# Fitting a nanobody to bacterial acylphosphatase

This site on acylphosphatase posed a mixed chemical problem. A helix carried acidic, basic and nonpolar side chains close together, while neighbouring strands offered a tryptophan and exposed backbone groups. A binder had to cover the nonpolar surface without stranding charges or hydrogen-bonding groups away from water.

Target sequence: MKAFHAFIEGEVQGVGFRYATLGRARLLGIQGWVRNTQDDEVEVWAQGEEGALASFLEWLHRGPVYAEVRNVRCTWREPRGDYSSFEIAF

Starting nanobody: EVQLVESGGGVVQPGGSLRLSCAASGFTIGTASMYWYRQAAGIERELIASIYDGGDLRYVKSVKGRFTISRDNSENTMYLQMNSLRAEDTGLYYCAKLNFGIPIKPGNTTDDLFYWGQGTLVTVSS

Structure prediction before any mutation:
């Protein structure tokens, strides 16, 4: 079980990013959350198996078809508590 | 060992063209997702173009239509053809590949997860 905390920069809000992230995380068995920030970024907390997280992080550099990802700031963290699913947060 | 070496940078006039090369060793470029980043002075590196392992291409808006990413699997080299260059394109250009072969530890960041080249400088000046 590993975790990362990431901020996705670019034209990433209003392009279906959060819903695409939700679908991808559930497919990969990843727990955590995704939200829009006030700084026009997308913020992700992700927990899961190392291989699944690597695949998920690679996908975050791409995003859904209408997104323009210009940077992903990612920091690996110790897993937290009790996420049982992946959800959109507000 | 994985190595990336950029070349082809130089000084050009606005409206000019350059072709950057990223020579790869230690892995097969044709099956990897690869990225071009650029860094203007005093600014963080920004992703500008990508070629994914399935062959899909992505470009940021500021370069779309002017820059073309490609690769030559027989030479294990990725290219960035840059046309209609502008002063704001000035910067250090890097190619990059994600590195998932190194054990991931808390505190590691995105820069720890990439293989980077040394960069090649592009200067667009009138």
């Amino acid at each position: 079980m590993k975790a990362f905390h990431a901020f996705i920069e670019g034209e990433v809000q209003g392009v279906g990013f959060r819903y695409a992230t939700l679908g991808r995380a559930r497919l990969l068995g990843i727990q955590g959350w995704v939200r829009n920030t006030q700084d026009d970024e997308v913020e992700v907390w992700a927990q899961g198996e190392e291989g699944a997280l690597a695949s998920f992080l690679e996908w975050l550099h791409r995003g859904p078809v209408y997104a323009e990802v210009r940077n992903v700031r990612c920091t690996w963290r110790e897993p937290r508590g009790d996420y049982s699913s992946f959800e959109i947060a507000f | 060992e994985v190595q990336l070496v950029e070349s082809g940078g130089g000084v050009v006039q606005p409206g000019g063209s350059l072709r950057l090369s990223c020579a790869a060793s230690g892995f097969t470029i044709g099956t990897a997702s690869m990225y071009w980043y650029r860094q203007a002075a005093g600014i963080e590196r920004e992703l500008i173009a990508s070629i994914y392992d399935g062959g899909d291409l992505r470009y940021v808006k500021s370069v779309k239509g002017r820059f073309t990413i490609s690769r030559d699997n027989s030479e294990n080299t990725m290219y960035l053809q840059m046309n209609s260059l502008r002063a704001e394109d000035t910067g250090l250009y890097y190619c990059a590949k994600l590195n998932f072969g190194i054990p991931i530890k808390p505190g590691n960041t995105t820069d720890d997860l990439f293989y980077w080249g040394q960069g090649t400088l592009v200067t667009v000046s009138s």

Every structure, gain, loss and tie below was computed, not measured. Residues are numbered sequentially along each chain, without an antibody scheme. Each variant made replacements in the running best, initially the starting nanobody.

## 1. T109W

T109W was a predicted regression from the running best. This CDR3 threonine had only grazed target C74 and T75, and the variant could not be placed reliably. Tryptophan may have been too bulky beside the strand.

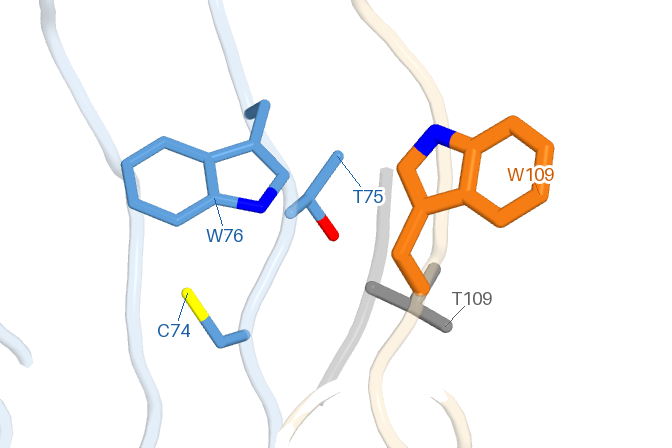
T109W near target C74, T75 and W76, with the old side chain gray, the new one orange and target residues blue. These views use one predicted model apiece and draw its polar contacts as dashes; the text counts only contacts that most of the models share.

## 2. Y35H and I104M

Y35H with I104M was expected to leave binding about as it was, and was not kept. In CDR1, histidine lost tyrosine's faint contact with target E58 and H61. In CDR3, methionine added packing against target K2 and A54 but lost backbone hydrogen bonds to K2 and E50, perhaps an even trade.

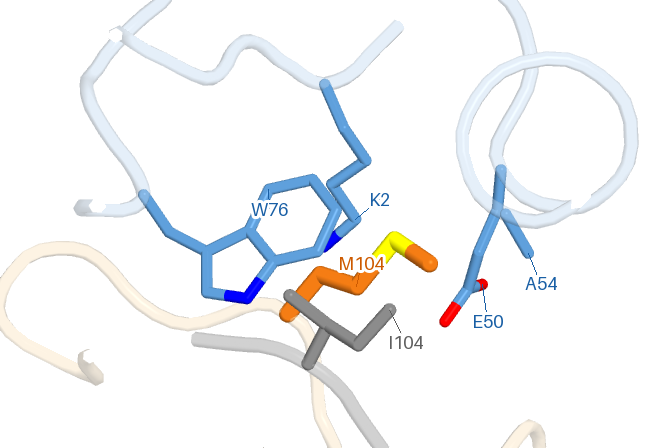
I104M among target K2, E50, A54 and W76.

## 3. Y52A and R58F

With Y52A and R58F, the nanobody was predicted to bind worse. In CDR2, Y52 had rested against target R62, and R58 had hydrogen-bonded to the backbone of target R62, G63 and P64. No dependable pose emerged, and neither replacement could be blamed alone.

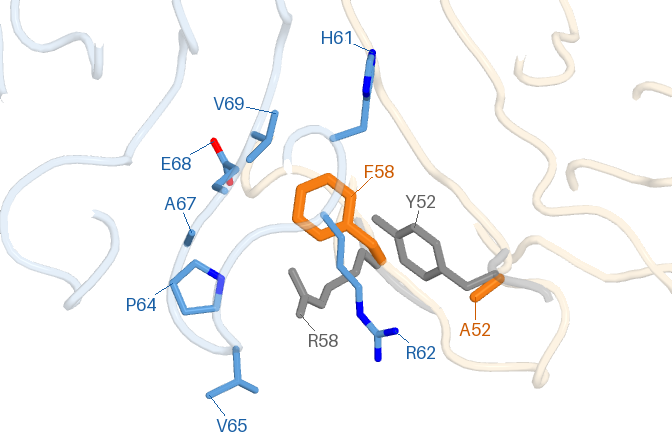
R58F and Y52A laid onto the earlier pose, near target R62, P64 and V65.

## 4. F100E and N108I

Modeling suggested that F100E with N108I cost affinity. In CDR3, F100 had covered target A54 and E58, while N108 had bonded backbone to backbone with target W76. The new arrangement was uncertain, but glutamate could have been repelled by target E58.

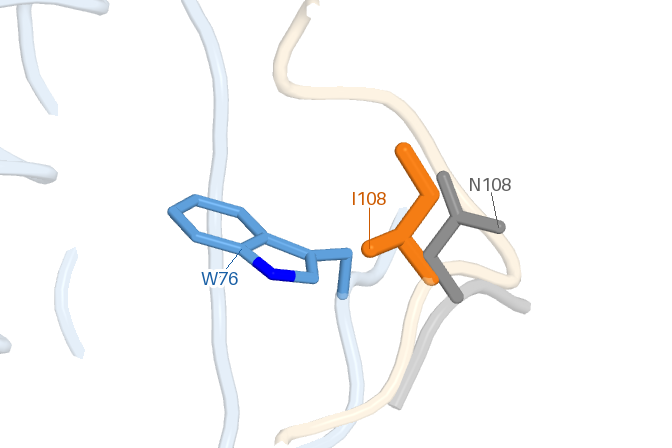
N108I beside target W76.

## 5. S33H and L113D

S33H with L113D left the predicted hold looser. S33 in CDR1 had hydrogen-bonded to target E58, and L113 in CDR3 had leaned on target W76. Aspartate plausibly suited that ring poorly, though no trustworthy structure supported the inference.

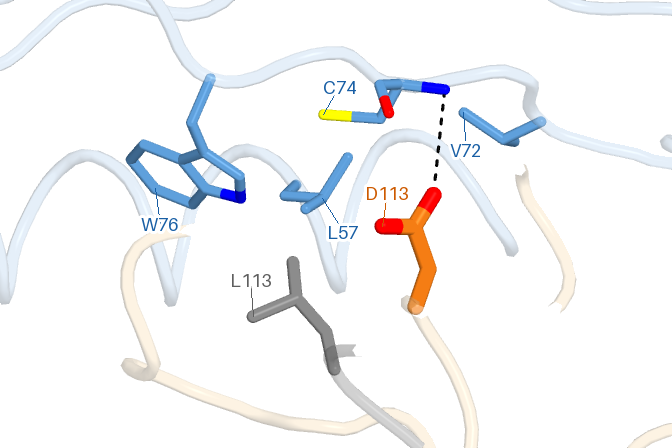
L113D near target L57, V72, C74 and W76.

## 6. G107Q and T110M

G107Q with T110M was a computed step back. These CDR3 positions had paired with the backbone of target W76 and C74, and threonine's hydroxyl had bonded to the backbone of target V72 and C74. Methionine lacks that hydroxyl, a possible cause, although the pose was unresolved.

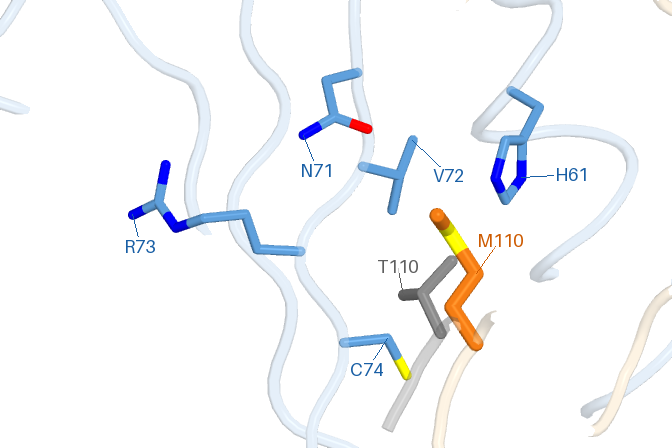
T110M near target H61, V72 and C74.

## 7. L98F

L98F was expected to improve binding and became the running best. This CDR3 leucine had packed against target E58, and phenylalanine also reached L57. Wider coverage of the helix apparently outweighed the loss of hydrogen bonds from binder S33 and I104 and of binder D56's salt bridge to target R62.

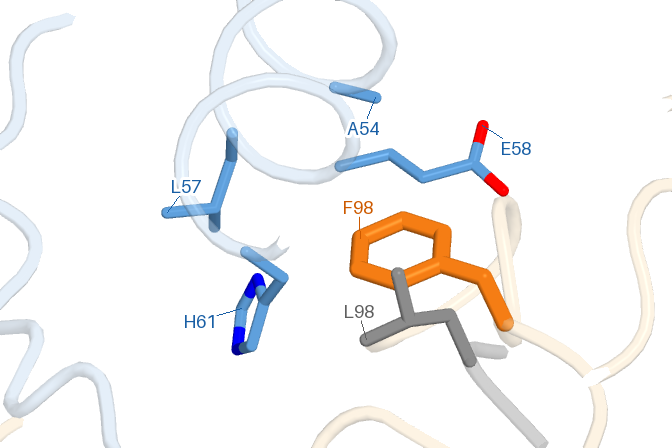
L98F facing target A54, L57, E58 and H61.

## 8. F98N and N108V

With F98N and N108V, the nanobody was predicted to bind far worse. F98 had covered target L57 and E58, and N108's backbone had by now paired with target C74. The variant had no reliable placement; a small polar amide may have substituted poorly for the ring.

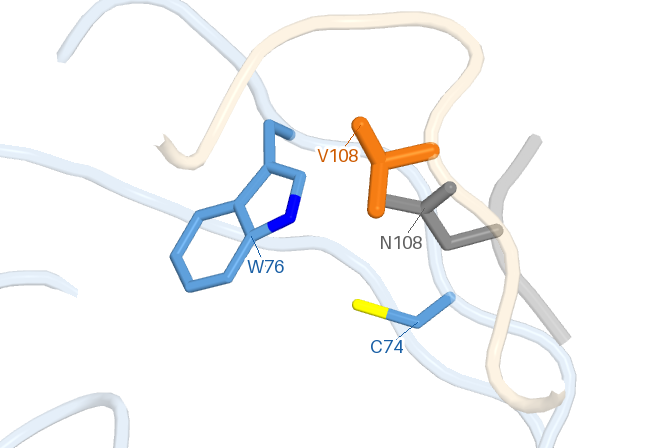
N108V laid onto the earlier pose, beside target C74 and W76.

## 9. F98Y and T110I

Modeling suggested a large loss of affinity upon F98Y and T110I. One replacement added a hydroxyl near target L57 and E58; the other removed one that had bonded to target H61 and the V72 backbone. Either could have left polar groups unsatisfied, but the geometry remained uncertain.

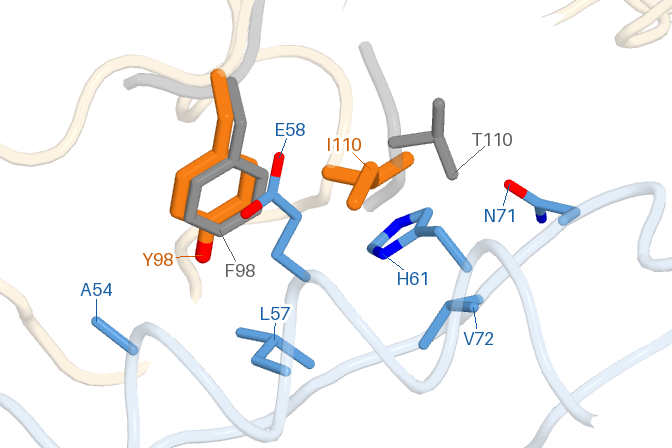
T110I and F98Y laid onto the earlier pose, near target L57, E58, H61 and V72.

## 10. R58F and G107Q

R58F with G107Q left the modelled hold far looser, with no convincing pose. Binder R58 had bonded to the backbone of target R62 through P64, and G107 to that of target C74. Glutamine may have disfavored a loop shape that glycine allowed, though its effect was not isolated.

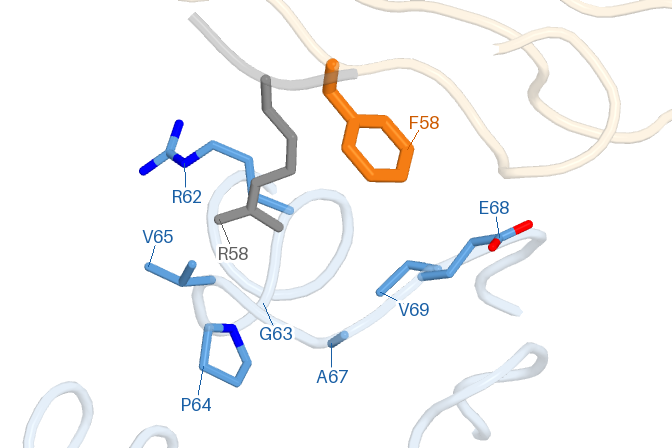
R58F near target R62, G63, P64 and V65.

## 11. Y52F and F98L

Y52F with F98L brought essentially no predicted change and was not kept. F52 still lay against target R62. L98 exchanged target L57 for H61, while binder S33 regained its bond to target E58 and binder Y35 met H61, possibly compensating for the smaller side chain.

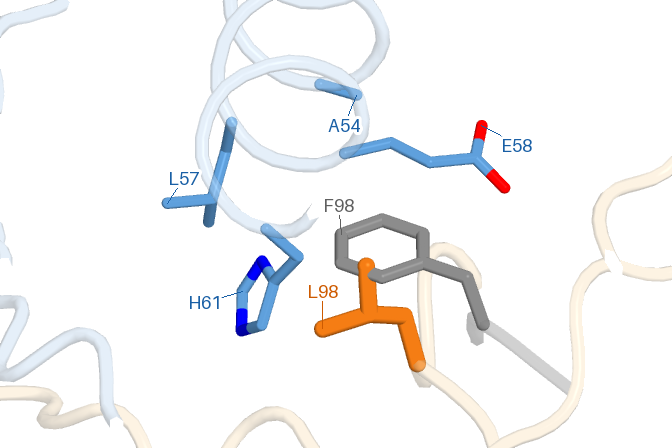
F98L facing target L57, E58 and H61.

## 12. G54D and N108L

G54D with N108L was expected to improve binding greatly, giving a new running best. In CDR2, aspartate formed a salt bridge with target R62 where glycine had made no lasting contact, and binder D56 recovered its own bridge. L108 packed against target W76, and its backbone bond moved from C74 to W76. Charge pairing and nonpolar burial could both have contributed.

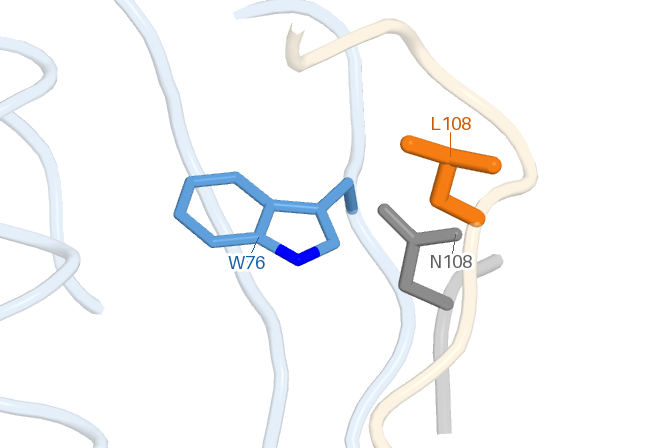
N108L beside target W76, with the old binder laid onto the new pose.

## 13. F98H and G107N

With F98H and G107N, the nanobody was predicted to bind far worse. Histidine kept contact with target E58 but lost H61, and N107 lost the backbone bond to target W76. The pose shifted, separating framework L47 from target R70, so the disruption apparently spread beyond CDR3.

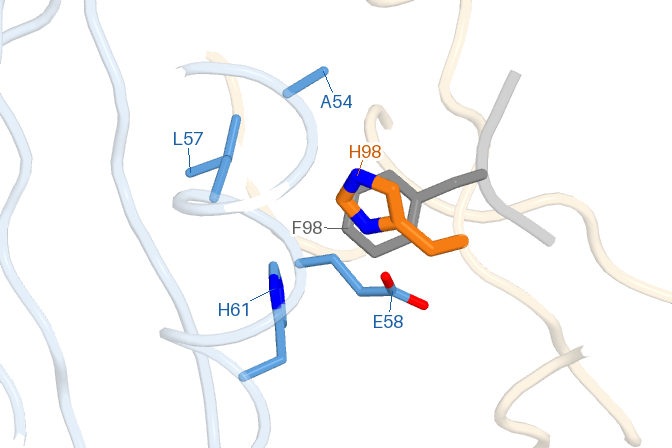
F98H near target L57, E58 and H61.

## 14. F100L

Modeling suggested that F100L sharply reduced affinity. Leucine still touched target A54 and E58, so local contacts did not explain the drop. Other CDR3 contacts rearranged, including loss of binder T110's backbone pairing with target C74, hinting that the ring had helped position the loop.

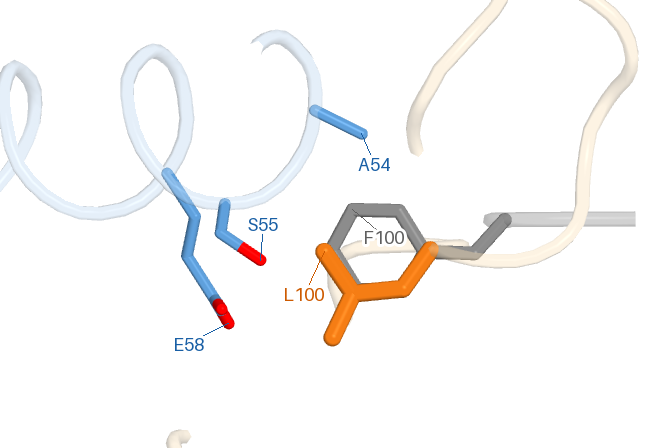
F100L against target A54, S55 and E58.

## 15. F98T and T110N

F98T with T110N left the predicted hold much looser. N110 still hydrogen-bonded to target V72 and C74 and added H61. T98, however, merely brushed target E58, where phenylalanine had covered E58 and H61. Lost helix packing was a plausible but unisolated cause.

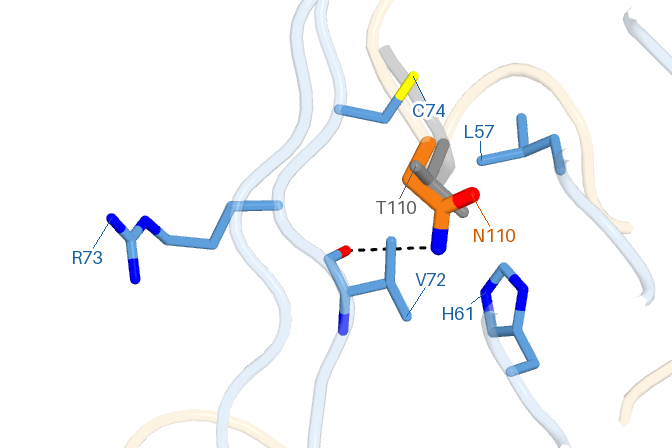
T110N near target H61, V72 and C74.

## 16. F98W

F98W was a computed near tie with the running best, so F98 stayed. Tryptophan kept target E58 and H61 and added L57, but binder D53 now sat near the like-charged target E58, perhaps offsetting the extra packing.

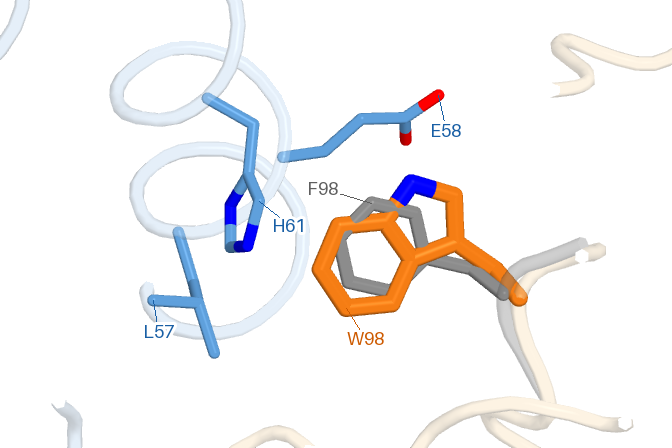
F98W against target L57, E58 and H61.

## 17. D53K and F114M

D53K with F114M was expected to improve binding, and both entered the running best. In CDR2, lysine lightly touched target E58, whereas aspartate had lacked a steady partner. In CDR3, methionine made less contact with target H61 than phenylalanine had. These contacts explained little, though a positive charge near target E58 may have helped.

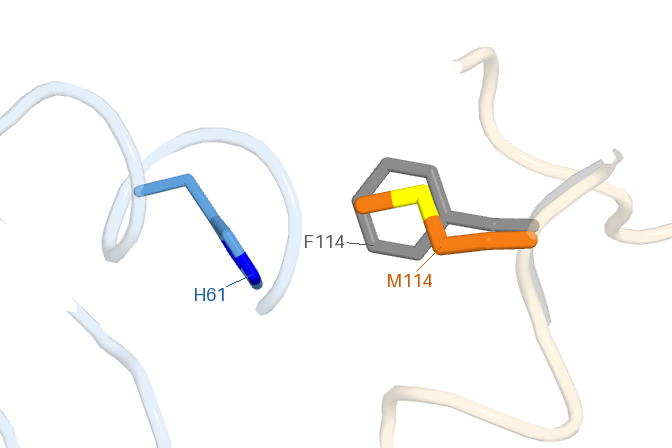
F114M beside target H61.

## 18. R58F

With R58F alone, the nanobody was predicted to bind about equally well, and R58 stayed. Phenylalanine gave up arginine's hydrogen bonds to the target backbone but packed against target E68 and removed a like charge near R62. Its partner replacements may therefore have driven the losses in variants 3 and 10, although the backgrounds differed.

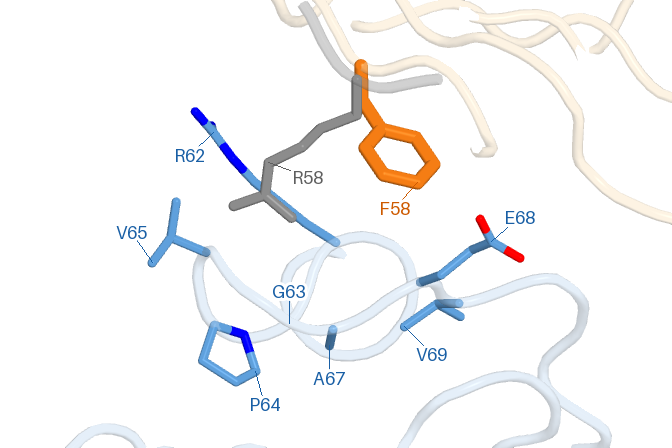
R58F near target R62, P64, V65 and E68.

## 19. S33N and F100L

Modeling suggested that the binder lost affinity upon S33N and F100L. N33 gained a hydrogen bond to target E58 and L100 still met target A54, but framework K61 lost its salt bridge to target E11. Given variant 14, removing the ring was the likelier cause.

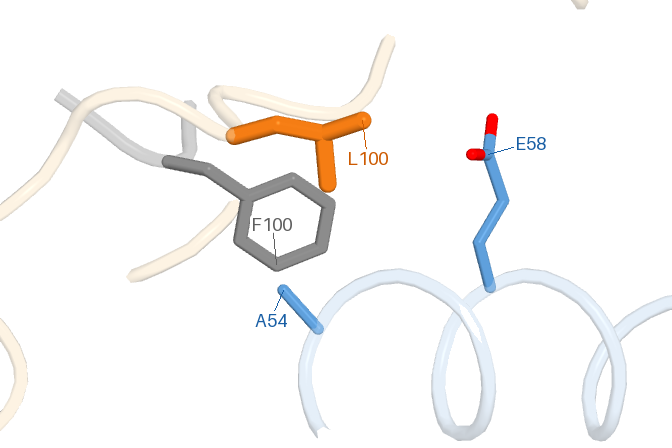
F100L near target A54 and E58.

## The final design

Variant 17 was the overall best, carrying D53K, G54D, L98F, N108L and F114M. It was predicted to bind far better than the start, with a confidently modelled interface.

Final sequence: EVQLVESGGGVVQPGGSLRLSCAASGFTIGTASMYWYRQAAGIERELIASIYKDGDLRYVKSVKGRFTISRDNSENTMYLQMNSLRAEDTGLYYCAKFNFGIPIKPGLTTDDLMYWGQGTLVTVSS

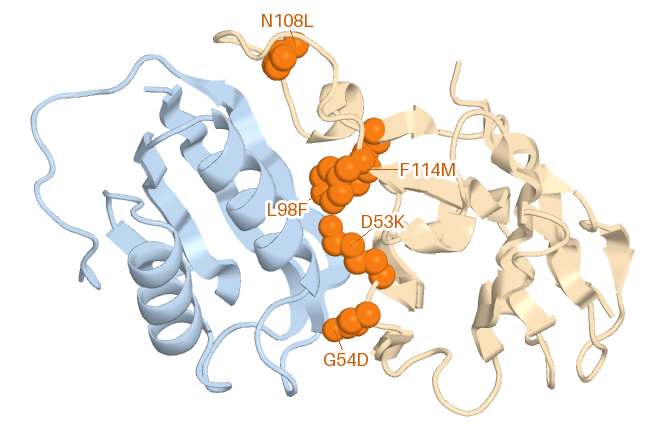
The final complex, with the target pale blue, the binder pale orange and side chains that differ from the start as orange spheres.

## What this target wants from a binder

Against the target helix, the predictions favored large nonpolar side chains in CDR3. Binder position 98 accepted phenylalanine or tryptophan, with leucine worse in one setting and comparable in another. Position 100 favored phenylalanine even over leucine.

Along the target strands, they favored backbone pairing through binder L47, G107, L108 and T110, with binder I104, L108 and L113 covering target W76. In CDR2, the favored arrangement put an aromatic ring at 52 and acids at 54 and 56 around target R62, with lysine at 53 near target E58. The replacements at 53, 54, 108 and 114 gained only in pairs, so their individual worth remained uncertain.

The predictions argued against tryptophan at binder position 109 and, on the weaker evidence of paired replacements, against small or polar residues at 98, acids at 100 or 113, and replacing G107 or T110.